# A nanobody against a sigma-70 region 2 domain

A phenylalanine, sitting directly beside an aspartate, marked the helical site studied here. It belonged to the target, an RNA polymerase sigma-70 region 2 domain-containing protein from Micrococcales, and the binder was a 113-residue nanobody. No design was made or assayed, so every structure and binding effect was a prediction.

Target sequence: MSTDNEIIERSRESPGAFAEVFDRHARTVHRYAARRLDAGVADDVMSETFLVAFERRTAFDGSANALPWLLGIATNLIKKHAPLEARAWKGNFQC

Starting nanobody: QVQLQESGGGLVQAGGSLRLSCAASGNTFRNLLMGWYRQAPGKEREFVAAITRSGTANYADSVKGRFTISRDNAKNTVYLQMNSLKPEDTAVYYCASGFGAYWGQGTQVTVSS

Residues were numbered sequentially along each chain, without an antibody numbering scheme. All mutations were in the binder, and each design was built on and compared with the best design so far.

## CDR1 and CDR2 along the target's helices

In the threonine 52 to serine design, predicted recognition of the target about equalled that of the starting nanobody. In CDR2, Thr52 had rested against the target's Ser47 and Leu51, whereas serine met Ser47 and Glu48. The binder's Arg53 gained contacts, including a salt bridge to the target's Asp44, perhaps offsetting the lost methyl group. Threonine stayed.

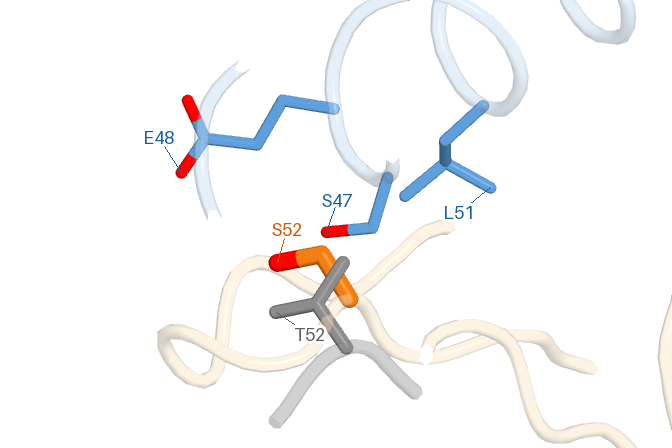
Threonine 52 to serine, with the old side chain gray, the new one orange, and the target's Ser47, Glu48 and Leu51 blue. Throughout, dashed lines are the polar contacts of just the one model drawn; the text goes by what most predictions agree on, which may be fewer bonds.

With leucine 32 to phenylalanine, serine 54 to aspartate and glycine 100 to glutamine, predicted binding went down sharply. Leu32 had lain against the target's Asp43 and Met46, while the other two grazed Asp44 and Ala19. The variant could not be placed reliably, so added bulk and charge repulsion were only possible explanations.

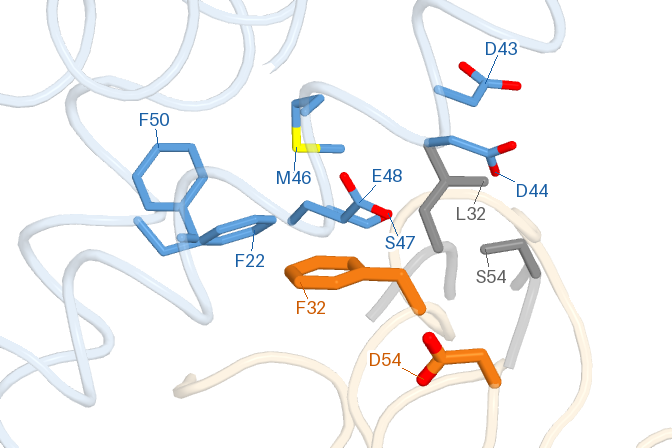
Leucine 32 to phenylalanine and serine 54 to aspartate, near the target's Asp43, Asp44 and Met46.

Against the best design so far, the leucine 33 to phenylalanine variant was expected to bind more weakly. This CDR1 leucine had touched the target's Phe22 and Leu51. With phenylalanine no dependable arrangement emerged, suggesting too little room for a rigid ring.

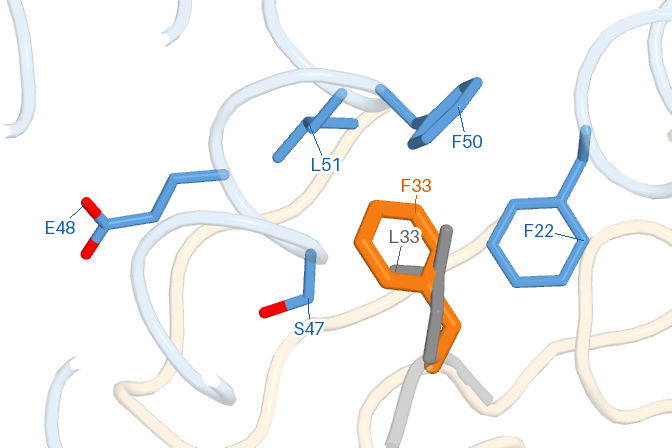
Leucine 33 to phenylalanine, with the target's Phe22, Phe50 and Leu51.

In the arginine 30 to tyrosine design, predicted recognition improved. Arginine, in CDR1, had formed a salt bridge with the target's Asp23. Tyrosine hydrogen-bonded to that aspartate and also leaned on Phe22, so a ring with a polar tip appeared to suit both neighbours. Tyr30 was carried forward.

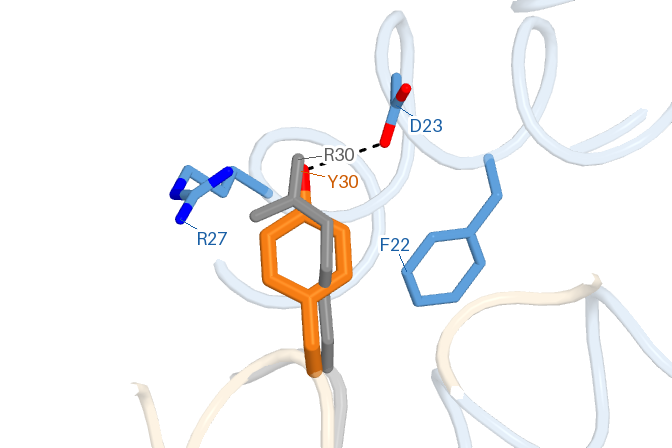
Arginine 30 to tyrosine, beside the target's Phe22, Asp23 and Arg27.

With threonine 56 to arginine, asparagine 58 to leucine and alanine 101 to serine, predicted binding went up. Arg56 gave up threonine's hydrogen bond to the target's Glu48 but lay along Glu48 and Leu51, despite the like charge of Lys80 nearby. Leu58 extended asparagine's contact with the target's Leu51 to Phe54 and Glu55. In CDR3, Ser101 hydrogen-bonded to the target's Asp23, which alanine had only brushed. All three were kept, though this design could not apportion the credit.

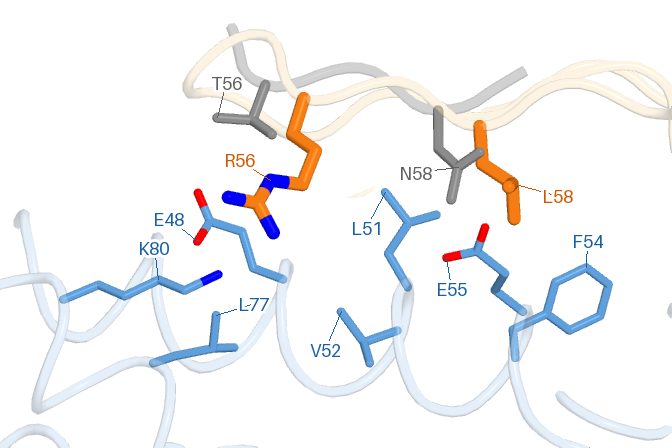
Threonine 56 to arginine and asparagine 58 to leucine, with the target's Glu48, Leu51, Phe54, Glu55 and Lys80.

Against this new best design, the variant with phenylalanine 29 to leucine, leucine 32 to histidine and serine 54 to threonine was expected to bind more weakly. Phe29 had spanned the target's Phe22, Ala26, Arg27, His30 and Met46; leucine reached only Arg27 and Met46. His32 still met the target's Asp43, and Thr54 retained a hydrogen bond to Glu48. The binder's Arg53, however, lost its bonds to the target's Gly40 and Asp43, leaving several possible causes.

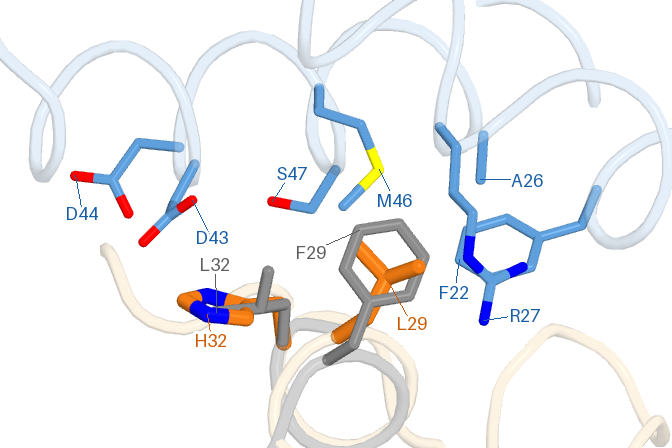
Phenylalanine 29 to leucine and leucine 32 to histidine, with the target's Arg27, Asp43 and Met46.

In the phenylalanine 29 to isoleucine design, predicted recognition was about unchanged. Isoleucine also reached only the target's Arg27 and Met46, while the binder's Leu33 regained contact with Leu51. The ring's wider reach therefore seemed dispensable, although Phe29 was retained.

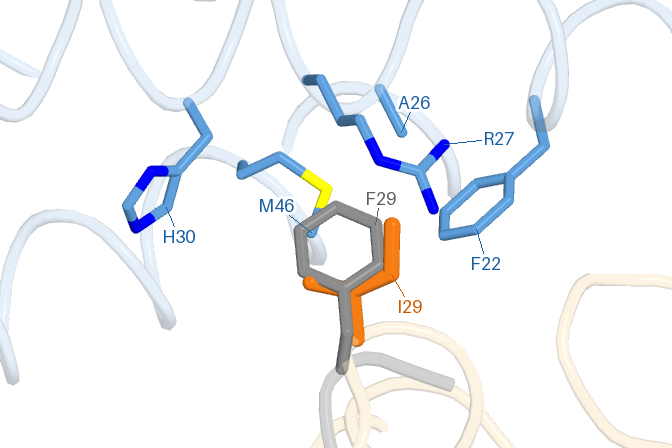
Phenylalanine 29 to isoleucine, with the target's Phe22, Ala26, Arg27, His30 and Met46.

## CDR3 and the aromatic patch

With glycine 98 to valine, phenylalanine 99 to tyrosine and serine 101 to threonine, predicted binding fell steeply. Phe99 had nestled among the target's Phe18, Ala19, Phe22, Phe50 and Phe54. Tyrosine lost Phe22 and hydrogen-bonded to the Phe50 backbone, while Val98 pressed on Phe22, which glycine had only skimmed. Both Thr101 and the binder's Tyr30 lacked the earlier hydrogen bonds to the target's Asp23, which may have added to the cost.

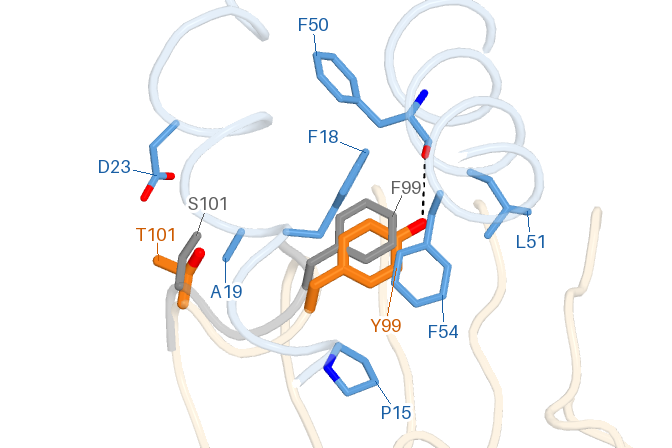
Phenylalanine 99 to tyrosine and serine 101 to threonine, with the target's Phe18, Asp23, Phe50 and Phe54.

Set against the best design so far, the variant with phenylalanine 29 to methionine, serine 54 to glycine and phenylalanine 99 to tyrosine was expected to bind much more weakly. Met29 lost the target's Phe22 and His30, and Gly54 lost the hydrogen bond to Glu48. Tyr99 again bonded to the target's Phe50 backbone, but left Ala19 and Phe22. No single mutation could be blamed.

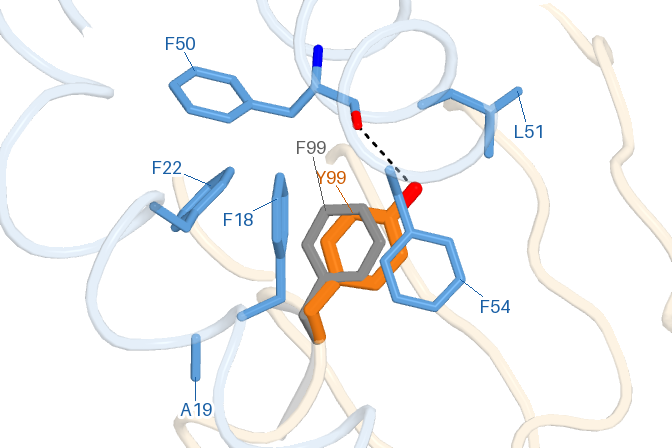
Phenylalanine 99 to tyrosine, among the target's Phe18, Phe22, Phe50 and Phe54.

## Around the target's Asp23 and Leu51

In the design with tyrosine 30 to tryptophan, arginine 53 to lysine and glycine 100 to isoleucine, predicted recognition was far poorer. Trp30 touched the target's Phe22 and Arg27 but made no hydrogen bond to Asp23. Lys53 kept the salt bridge to the target's Asp43 without arginine's links to Asp44 and Gly40, and Ile100 pressed on Ala19. The binder's framework also lost the target's Pro15, hinting at a wider shift.

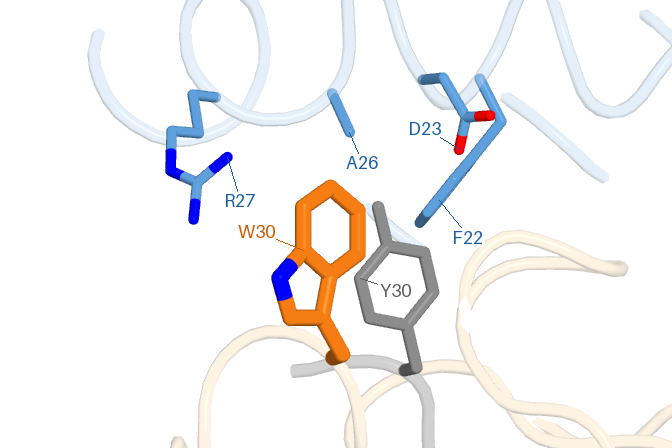
Tyrosine 30 to tryptophan, with the target's Phe22, Asp23 and Arg27.

With tyrosine 30 to arginine, predicted binding went down. Arginine touched the target's Phe22 and restored the salt bridge to Asp23, so the contacts alone did not explain the loss. A flat ring may have covered Phe22 better than a flexible chain. Tyr30 stayed.

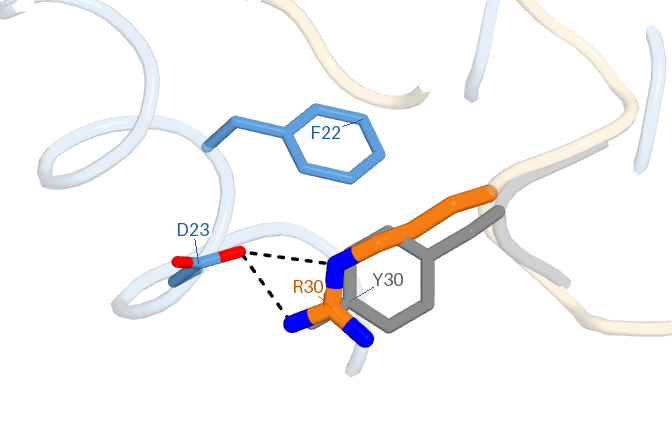
Tyrosine 30 to arginine, beside the target's Phe22 and Asp23.

The leucine 58 to asparagine variant was expected to bind more weakly than the best design so far. Asparagine kept the target's Leu51 and hydrogen-bonded to Glu55, but lost Phe54. This isolated a contribution from Leu58, probably its covering of nonpolar surface.

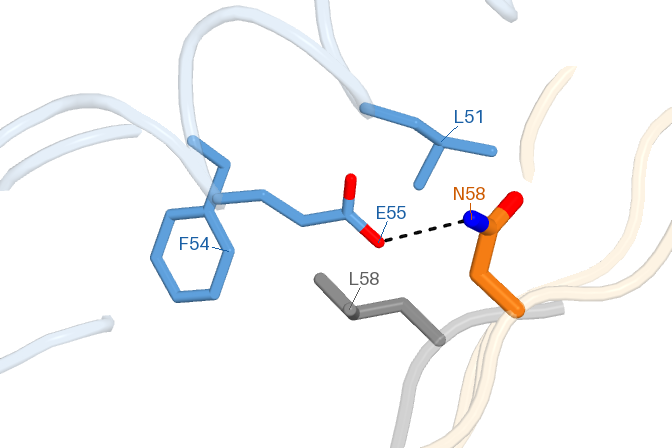
Leucine 58 to asparagine, with the target's Leu51, Phe54 and Glu55.

In the design with alanine 57 to methionine, glycine 98 to valine and glycine 100 to valine, predicted recognition was poorer. Met57, like alanine, scarcely reached the target's Leu51, and neither valine made firm contact. The binder's Phe29 drew away from the target's Ala26, Arg27 and His30. Replacing the flexible glycines may have reshaped CDR3, but this was not isolated.

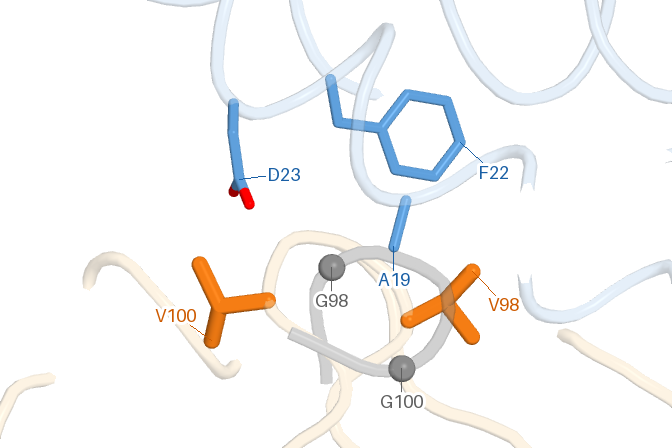
Glycine 98 to valine and glycine 100 to valine, near the target's Ala19, Phe22 and Asp23.

With serine 54 to glycine, predicted binding stayed roughly put. The hydrogen bond to the target's Glu48 disappeared, while the binder's Leu32 gained Met46. That bond apparently counted for little, as is common where water competes. Serine remained.

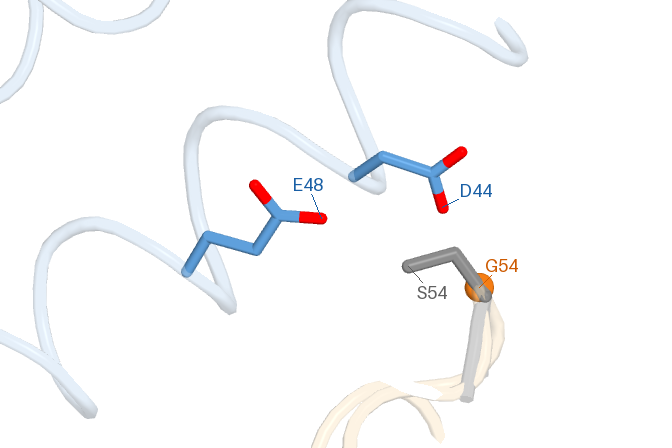
Serine 54 to glycine, near the target's Asp44 and Glu48.

The phenylalanine 99 to tyrosine variant was expected to bind more weakly than the best design so far. Tyrosine kept the target's Phe18, Phe50 and Phe54 and gained Leu51, but lost Ala19 and Phe22. Every Tyr99 design had lost this residue's contact with Phe22, suggesting that the hydroxyl displaced the ring within its nonpolar surroundings.

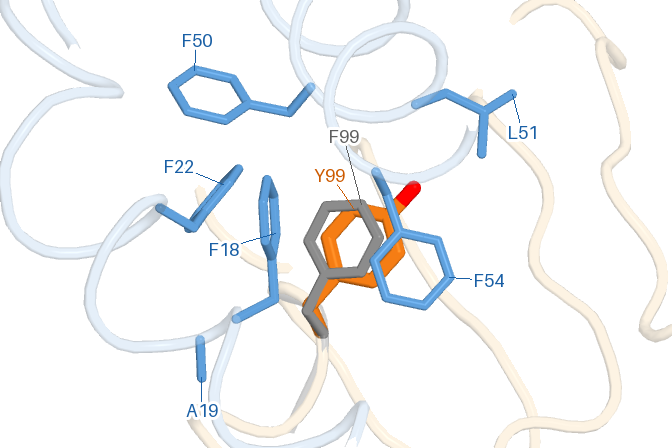
Phenylalanine 99 to tyrosine, with the target's Phe18, Ala19, Phe22, Phe50, Leu51 and Phe54.

## The helix bearing Ser47 and Glu48

In the design with leucine 33 to tryptophan, arginine 56 to asparagine and glycine 100 to valine, predicted recognition was far poorer. Leu33 had lightly touched the target's Ser47, Phe50 and Leu51, Arg56 had lain along Glu48 and Leu51, and Gly100 had grazed Ala19. No trustworthy complex emerged. Crowding at position 33 would fit the phenylalanine result, though the other mutations could have contributed.

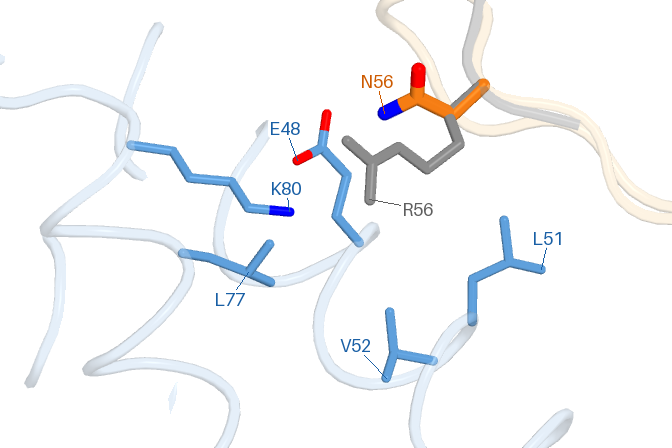
Arginine 56 to asparagine, laid onto the earlier design's pose, with the target's Glu48, Leu51 and Lys80.

With threonine 52 to isoleucine, predicted binding went up. Isoleucine met the same target residues, Ser47, Glu48 and Leu51, while the binder's Leu33 settled against Ser47, Phe50 and Leu51. Since serine had brought no gain, a larger nonpolar side chain probably filled this space better. Ile52 was carried forward.

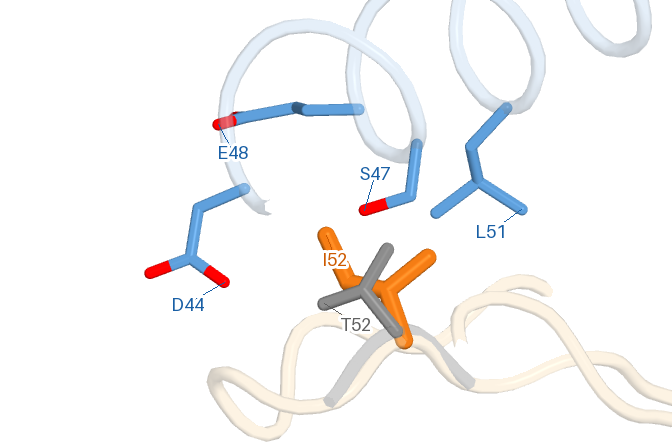
Threonine 52 to isoleucine, with the target's Ser47, Glu48 and Leu51.

The alanine 57 to threonine variant and the best design so far were expected to bind about the same. Alanine had no lasting target contact and threonine only brushed the target's Leu51, so this position seemed peripheral. Alanine stayed.

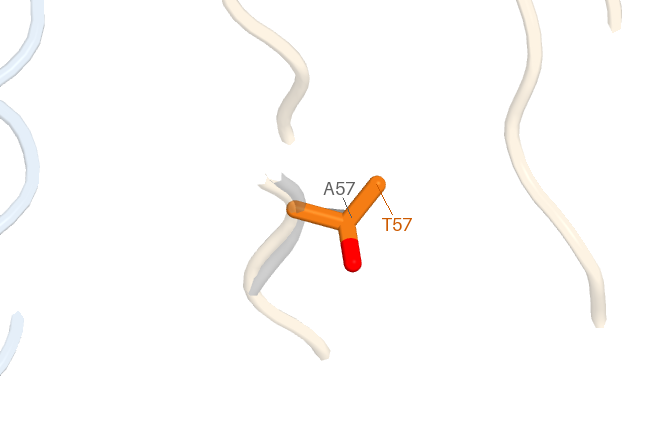
Alanine 57 to threonine, with no target residue close enough to be drawn.

## The whole interface

The best design overall carried Tyr30, Ile52, Arg56, Leu58 and Ser101. Its interface was modelled with confidence, and it was predicted to bind far better than the starting nanobody.

Final nanobody: QVQLQESGGGLVQAGGSLRLSCAASGNTFYNLLMGWYRQAPGKEREFVAAIIRSGRALYADSVKGRFTISRDNAKNTVYLQMNSLKPEDTAVYYCASGFGSYWGQGTQVTVSS

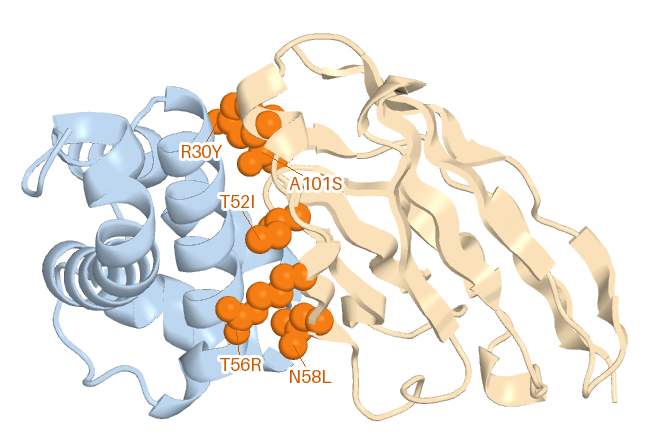
The final complex, with the target pale blue, the binder pale orange, and side chains that differed from the start as orange spheres.

The predictions favored a nonpolar centre: the binder's Phe99 among the target's aromatic rings, with Leu33, Ile52 and Leu58 around the target's Leu51. At binder position 30 they favored tyrosine, which served both the target's Phe22 and Asp23. Polar support came from the binder's Ser101 at the target's Asp23, Arg53 at Asp43 and Asp44, and Arg56 at Glu48 and Glu55, although none was varied alone. Binder positions 29, 54 and 57 tolerated isoleucine, glycine and threonine, respectively.

The predictions argued against a hydroxyl on the binder's ring at 99, an aromatic side chain at 33, arginine at 30 and asparagine at 58. Less certainly, because these mutations always came with others, they also discouraged replacing the CDR3 glycines at 98 and 100.